# Nanobody replacements against protein GrpE

The target is protein GrpE: MNEEPLADLADEDQAVEEVAGEQAADEQLQEAGDPQAAGDPQETGDPQEPAPSMDELVAQRDGYLNDLQRVTAEFANYRRKAAERQQETVAMAAADIVEKVLPVLDACDAAVAQGAEDVIPIRDSLFGALEKEGLAKLDDPGATFDPTCHEAVAHEPGEGEAVIAEVLRAGYVWNSRVLRPAMVKVRG

The starting nanobody, numbered sequentially along its chain, is: QVQLQESGGGLVQAGGSLRLSCAASGYTSSNNKMGWYRQAPGKEREFVAAIITSSLSIYADSVKGRFTISRDNAKNTVYLQMNSLKPEDTAVYYCAARVSSAGRYSYWGQGTQVTVSS

Folding the sequences together gives this model.
């Protein structure tokens, strides 16, 4: 159970590849000695119904142990995946709020560009707080243009693949999602 | 405060490989933007690669396909795997972390020399 199964093909994996160390637990088919349907609750009044042999009881116990081990492993995997999905949901729920804050960061950048140096510690504090929660800034002149995280709004002639000549407005990524692409001038 | 220490530079033959490391200390989160720049003698510092998030990295055109940036959050370290090195990759390589005002990196390492002989 401690081993992490892959969520791809063998997710529940196994269709059964675990190890059973004890005897019990079950897998039922009627032909395979299904205990529930065959052991129907209205039993009892019929003396012709044979009692299970010791071998049959041991096999039934071993089947139950295998089923318990399998179900326990499946539940652990389910809990892990559910926790991962919940973390993603929480991160994405904040994205709308963070997106509304981006114009404030832009206004701070514009003020600093106009010489309002008193704004620098305020902007850096705001960005730092958001960065700790998953915000990252896209502003890398010299990088290869990538339309998944850059938006070209101006172009210069050049050779080779398109590269970022200038970042006109920073882009932002929130917990691996591009919240806003960088607006860039490209060359090439 | 953030301090960055590069290591792993050296002399290598063309076609060879090196892996640079940048160990960060101080205020660093797993989401901090970290990157590599380089400066050859007589040239301006140029962008090499940056890791933006665990799933988004960006590269300069001249190194794309040959260099790979990665991060080990447990060690607070960023790596630059450089393969198929060329003499034009010869430069001092600088690690940089965290972007603040005007989109520029706020913290820089001291640099590590990479020399690729032909």
């Amino acid at each position: 159970m401690n081993e992490e199964p892959l969520a791809d093909l063998a997710d529940e994996d196994q269709a059964v590849e675990e190890v059973a160390g004890e005897q019990a637990a079950d897998e039922q088919l009627q032909e395979a000695g299904d205990p529930q349907a065959a052991g129907d609750p209205q039993e009892t009044g019929d003396p012709q119904e044979p009692a299970p042999s010791m071998d049959e009881l041991v096999a039934q116990r071993d089947g139950y142990l295998n089923d318990l081990q399998r179900v326990t492993a499946e539940f652990a995997n389910y809990r892990r995946k559910a926790a991962e999905r919940q973390q993603e949901t929480v991160a994405m729920a904040a994205a709308d709020i963070v997106e509304k804050v981006l114009p404030v960061l832009d206004a701070c950048d514009a003020a600093v560009a106009q010489g309002a140096e008193d704004v620098i510690p305020i902007r850096d504090s705001l960005f730092g707080a958001l960065e700790k929660e998953g915000l990252a800034k896209l502003d890398d002149p010299g990088a290869t243009f990538d339309p998944t995280c850059h938006e070209a709004v101006a172009h210069e002639p050049g050779e080779g693949e398109a590269v970022i000549a200038e970042v006109l407005r920073a882009g932002y990524v929130w917990n691996s999602r591009v919240l806003r692409p960088a607006m860039v001038k490209v060359r090439g | 405060q953030v301090q960055l220490q590069e290591s792993g530079g050296g002399l290598v033959q063309a076609g060879g490989s090196l892996r640079l490391s940048c160990a960060a200390s101080g205020y660093t989160s797993s989401n901090n933007k970290m990157g590599w720049y380089r400066q050859a003698p007589g040239k301006e510092r140029e962008f090499v690669a940056a890791i933006i998030t665990s799933s988004l990295s960006i590269y300069a055109d001249s190194v794309k396909g040959r260099f790979t940036i990665s991060r080990d959050n447990a060690k607070n370290t960023v790596y630059l795997q450089m393969n198929s090195l060329k003499p034009e990759d010869t430069a001092v390589y600088y690690c940089a972390a965290r972007v603040s005002s005007a989109g520029r990196y706020s913290y820089w390492g001291q640099g590590t020399q990479v020399t690729v002989s032909s």

All structures and outcomes described here are computed predictions, and none comes from an experiment.

## T28I+I52L+S55G+S57T

T28I+I52L+S55G+S57T is predicted to be damaging relative to the starting design. Beforehand, binder I52 rests against target L138 and binder S55 hydrogen-bonds to target S176, while T28 and S57 have no steady partners. Glycine removes the hydroxyl at 55, but the mutant cannot be placed reliably, so the cause remains open.

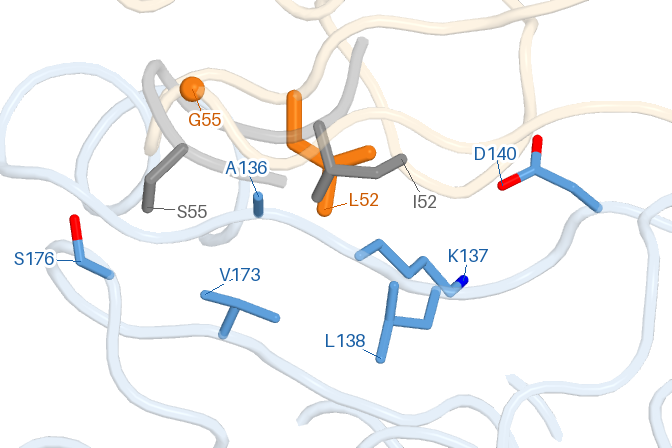
I52L and S55G near target L138, V173 and S176, with old side chains gray, new ones orange and target residues blue. Here and below, any dashes link polar atoms that lie close in one sampled model; a bond that most other predictions lack is treated as absent in the text.

## S55D+R98L

S55D+R98L is predicted to be harmful, so the starting design stays. Leucine cannot keep the salt bridge from binder R98, in CDR3, to target E131, and aspartate puts a charge where S55 meets target S176. Either could matter, and there is no dependable pose to settle it.

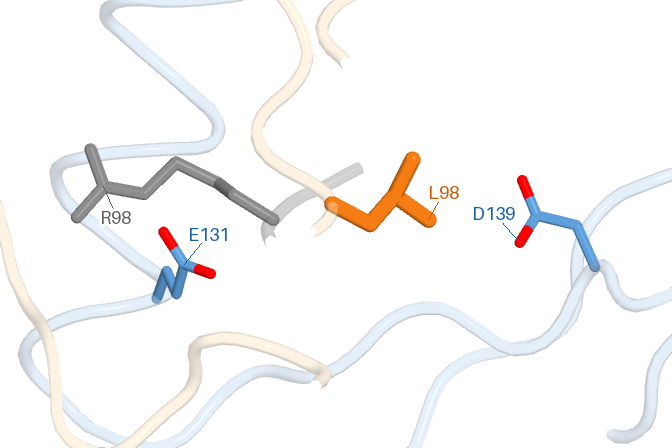
R98L, laid onto the earlier design's pose, with target E131 and D139.

## L56Y+R98N

Against the starting design, L56Y+R98N is predicted to be damaging. Binder L56 only grazes target L138 and V173, and where a larger tyrosine would sit is uncertain, as is the whole pose. Asparagine gives up the charge that pairs with target E131.

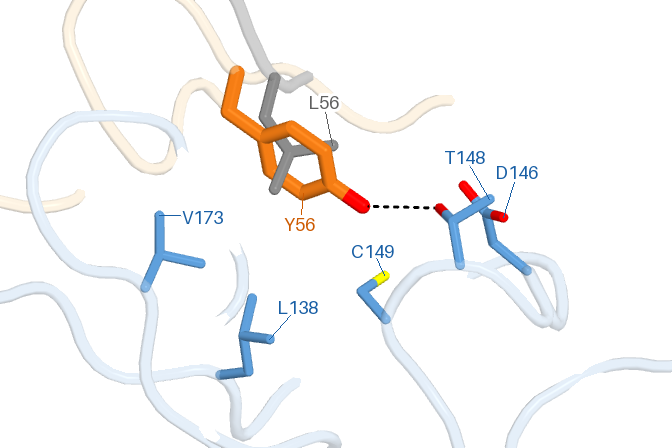
L56Y with target L138, C149 and V173.

## K33R+L56M+Y59T+V99P

The prediction for K33R+L56M+Y59T+V99P is a harmful effect, and the starting design is kept. Binder K33, in CDR1, forms a salt bridge with target D140 and a hydrogen bond to the backbone of target K137. Binder Y59 holds target T144 through its main chain, while L56 and V99 make only glancing contact. Arginine may have the wrong reach, or proline may distort CDR3, but no convincing complex emerges to test either idea.

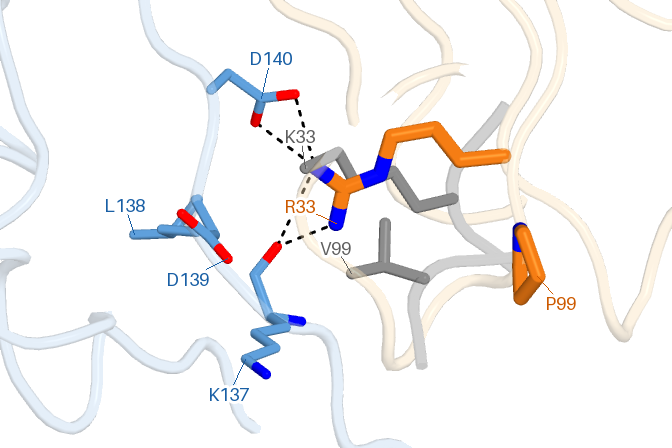
K33R and V99P with target K137, D139 and D140.

## R98Y+V99I

R98Y+V99I is predicted to be damaging compared with the starting design. Tyrosine cannot form the salt bridge to target E131, and isoleucine enlarges a side chain that just brushes target F127, K137 and D139. The mutant's own contacts are too uncertain to read.

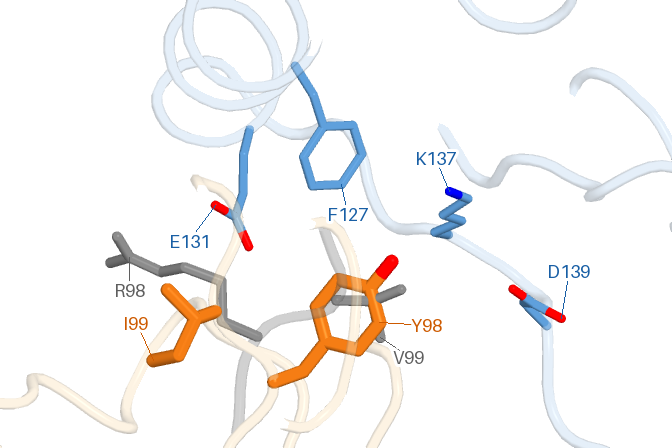
R98Y and V99I with target F127, E131, K137 and D139.

## N32R+I52L

N32R+I52L is predicted to be advantageous, and this mutant becomes the best design so far. Binder N32 hardly reaches target E131, whereas the longer, positive arginine lies against it. Leucine at 52 keeps target L138 and adds A136 and V173, a nonpolar patch suited to an aliphatic side chain. Either replacement could be responsible. The binder also loses the bonds from S55 to target S176 and from R98 to target E131, so neither seems indispensable.

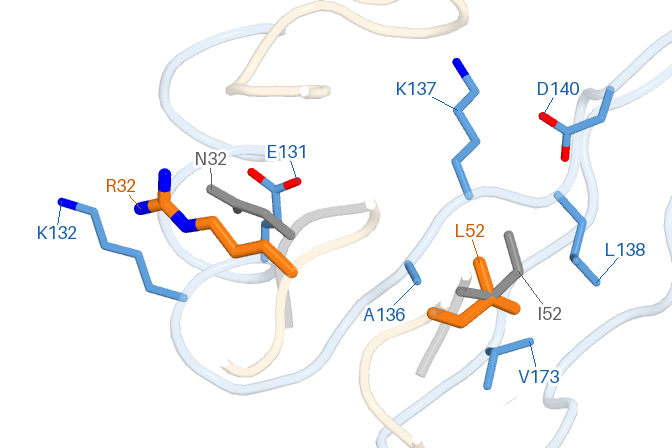
N32R and I52L with target E131, A136, L138 and V173.

## L52I+I58L

L52I+I58L is predicted to be strongly advantageous and is carried forward along with R32. Restoring isoleucine at 52 gives up target A136 but keeps L138 and V173. At 58, isoleucine touches target D140, while leucine also reaches A143 and H150. Nearby, binder T53 settles against target S176 and binder L56 against target C149. A better fit of L58 is a plausible explanation, although the two replacements are not separated.

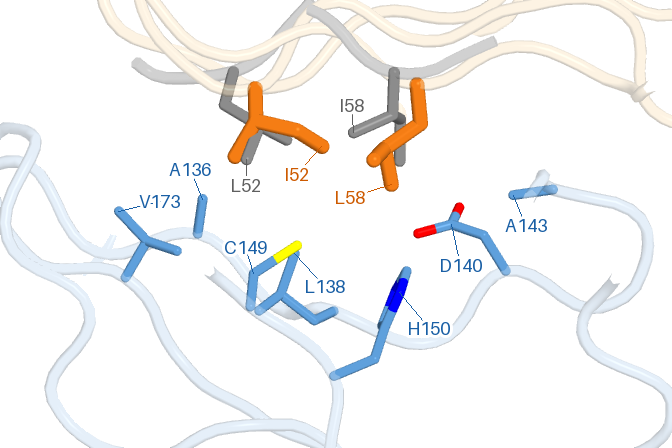
L52I and I58L with target L138, D140, A143, H150 and V173.

## V99E+S100R+A102S+S106A

V99E+S100R+A102S+S106A is predicted to be helpful, and all four CDR3 replacements join the best design so far. Binder S100 has a hydrogen bond to target D124; arginine lies against that aspartate, forms a salt bridge with it, and bonds through its backbone to target K137. Position 102 trades a faint contact with target R123 for hydrogen bonds to D139 and packing against P141. Such donors suit these acidic residues and may explain the gain.

Binder 99 moves from skimming target F127 to resting on K137, but brings a negative charge close to D139 and D140. Position 106 has no steady contact before or after.

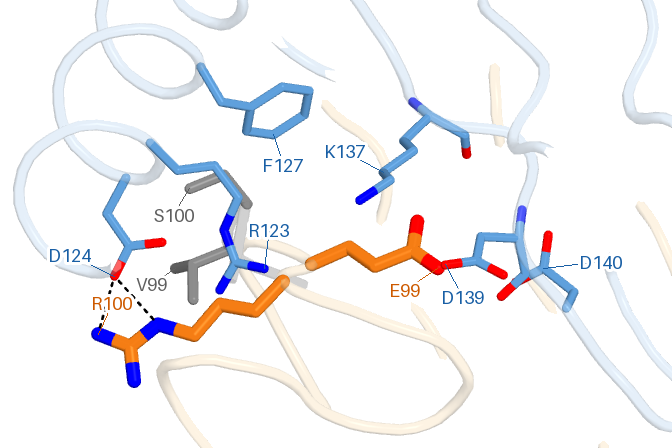
S100R and V99E with target D124, K137, D139 and D140.

## Y27F+L58I+R98H+G103L

Y27F+L58I+R98H+G103L is predicted to be very harmful and is not kept. Phenylalanine lacks the hydroxyl with which binder Y27 bonds to target E131, and isoleucine restores the residue that had narrower contacts at 58. Histidine may fall short of the backbone of target D124, now R98's partner, while leucine at 103 adds bulk near target D139. Without a trustworthy pose, these remain possibilities.

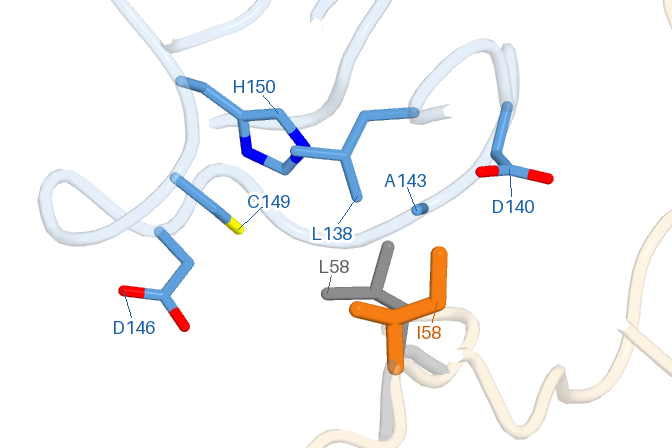
L58I with target D140, A143 and H150.

## L58K+R98A

Compared with the best design so far, L58K+R98A is predicted to be severely damaging. Lysine leaves target D140, A143 and H150 for a salt bridge with D146, a hydrogen bond to T148 and contact with C149. Alanine loses the bond to target D124. The nanobody shifts: its R32 gains a salt bridge to target E131, but its Y27 and F47 let go of target E131 and D140, respectively. The new polar contacts apparently do not repay those losses.

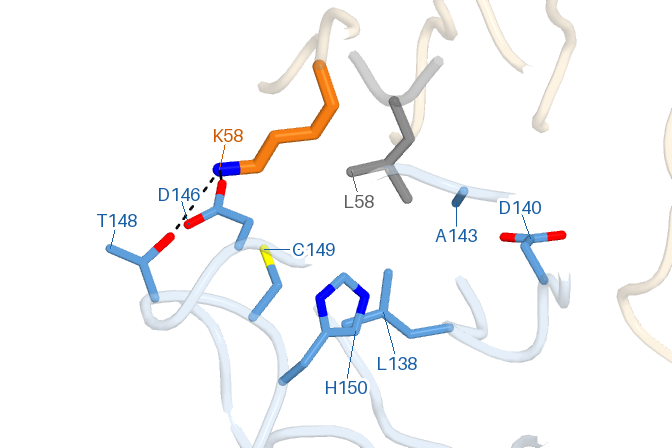
L58K with target D140, A143, D146, T148, C149 and H150.

## R32D+L56F+E99T+A106D

R32D+L56F+E99T+A106D is predicted to be highly damaging and is set aside. Binder R32 lies against target E131 and K132, whereas the short, acidic aspartate holds neither. Threonine at 99 loses target K137, and 106 still has no partner. Phenylalanine at 56 extends from target C149 to V173 and V178, but the pose moves and binder Y27 loses its hydrogen bond. The added nonpolar contact seems insufficient to compensate.

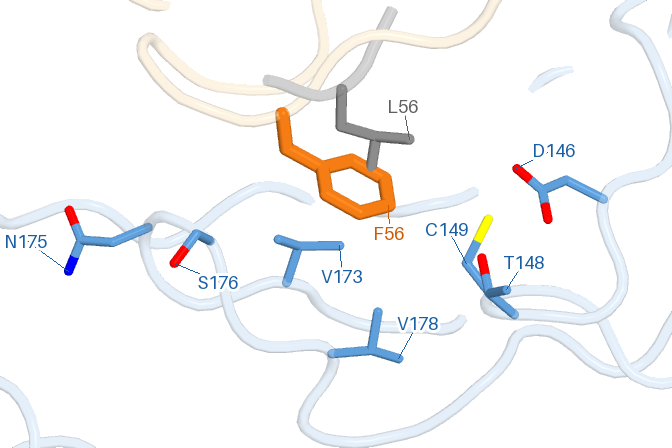
L56F with target C149, V173 and V178.

## L56R+Y59V+R100T+S101W

A very harmful effect is predicted for L56R+Y59V+R100T+S101W, leaving the best design so far unchanged. Threonine cannot keep R100's salt bridge with target D124, and arginine at 56 puts a charge where leucine meets target C149. Valine could disturb the backbone pairing with target T144, and tryptophan adds bulk near target K137 and D139. The modelled complex is too uncertain to distinguish these effects.

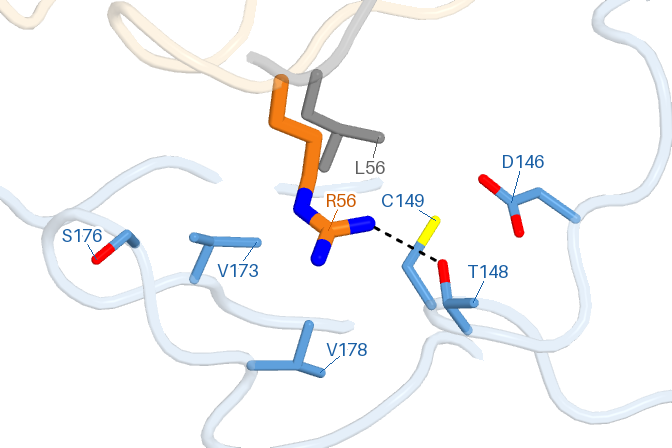
L56R with target D146, C149 and V173.

## R32N+L58T

R32N+L58T is predicted to be strongly damaging, and neither replacement is retained. Both shorten a binder side chain at the interface: R32 against target E131 and K132, and L58 against target D140, A143 and H150. Lost packing is a reasonable inference, though the mutant has no reliable placement.

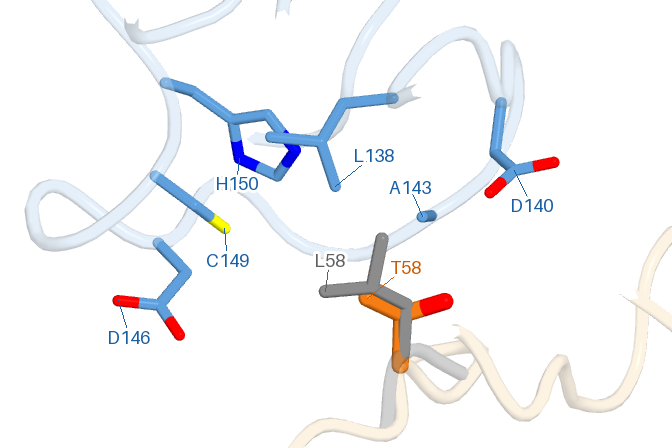
L58T with target D140, A143 and H150.

## Y27L+R32D+Y59E+E99L

Relative to the best design so far, Y27L+R32D+Y59E+E99L is predicted to be very harmful. Target E131 loses its hydrogen bond from binder Y27 and now faces a like charge at 32, which is probably costly. Glutamate at 59 keeps the main-chain bonds to target T144, and leucine at 99 still touches target K137. Elsewhere, binder R100 and S102 lose their backbone bonds to the target, although binder S101 gains one.

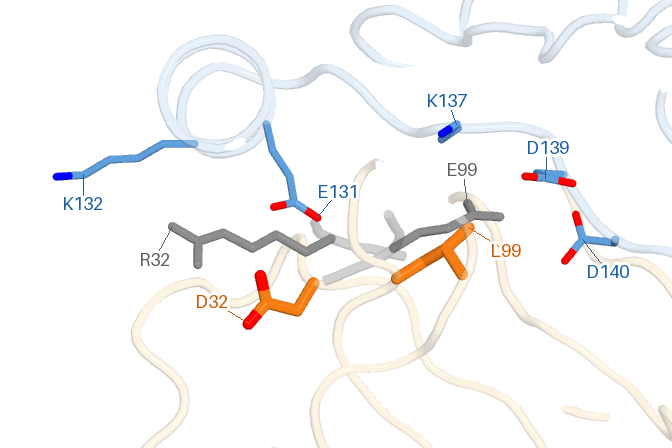
E99L and R32D with target E131, K132 and K137.

## S54P+L56F+R98K+E99T

S54P+L56F+R98K+E99T is predicted to be severely damaging and is dropped. Position 54 makes no steady contact either way, phenylalanine spreads over target C149, V173, S176 and V178, and threonine releases target K137. Lysine at 98 keeps the charge but changes partners, from the backbone of target D124 to salt bridges with D139 and D140. As the pose shifts, binder Y27 and R32 lose their hold on target E131 and K132, which may outweigh the gains.

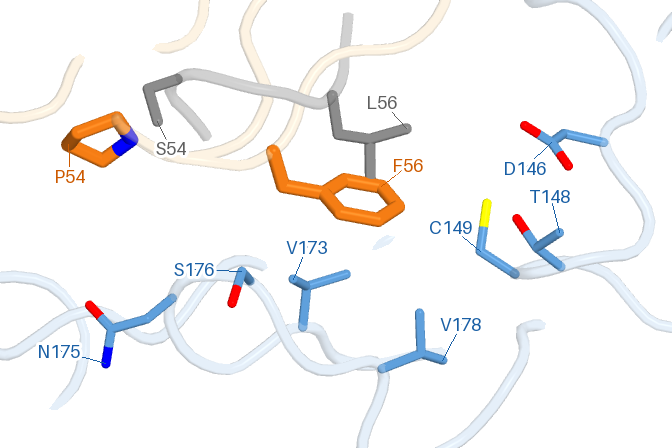
L56F and S54P with target C149, V173, S176 and V178.

## The resulting design

The overall best carries N32R+I58L+V99E+S100R+A102S+S106A. Together these are predicted to be strongly advantageous over the start, and the interface is modelled with confidence.

Its sequence is: QVQLQESGGGLVQAGGSLRLSCAASGYTSSNRKMGWYRQAPGKEREFVAAIITSSLSLYADSVKGRFTISRDNAKNTVYLQMNSLKPEDTAVYYCAARERSSGRYAYWGQGTQVTVSS

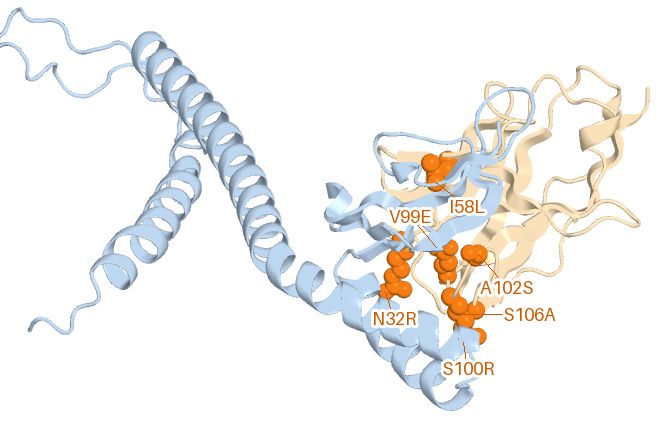
The whole final complex, with the target pale blue, the binder pale orange and side chains that differ from the start as orange spheres.

## What GrpE wants from a binder

In CDR1, the predictions favor a hydrogen-bonding tyrosine at 27 for target E131, a long, positive arginine at 32 against E131 and K132, and lysine at 33 for D140. In CDR2, they favor aliphatic side chains: I52 on target L138 and V173, L56 on C149, and L58 among D140, A143 and H150. Framework F47 shares that last patch, and binder 59 holds target T144 through its backbone. In CDR3, they favor arginines at 98 and 100 for target D124, and a small hydrogen-bond donor at 102 for target D139.

The predictions disfavor mutants that put an acid at 32, exchange L58 for isoleucine or a polar residue, or replace L56 or R98, although each of these changes comes with others and none is tested alone. Extra salt bridges or aromatic contacts are not favored when they accompany a shifted pose that gives up existing contacts.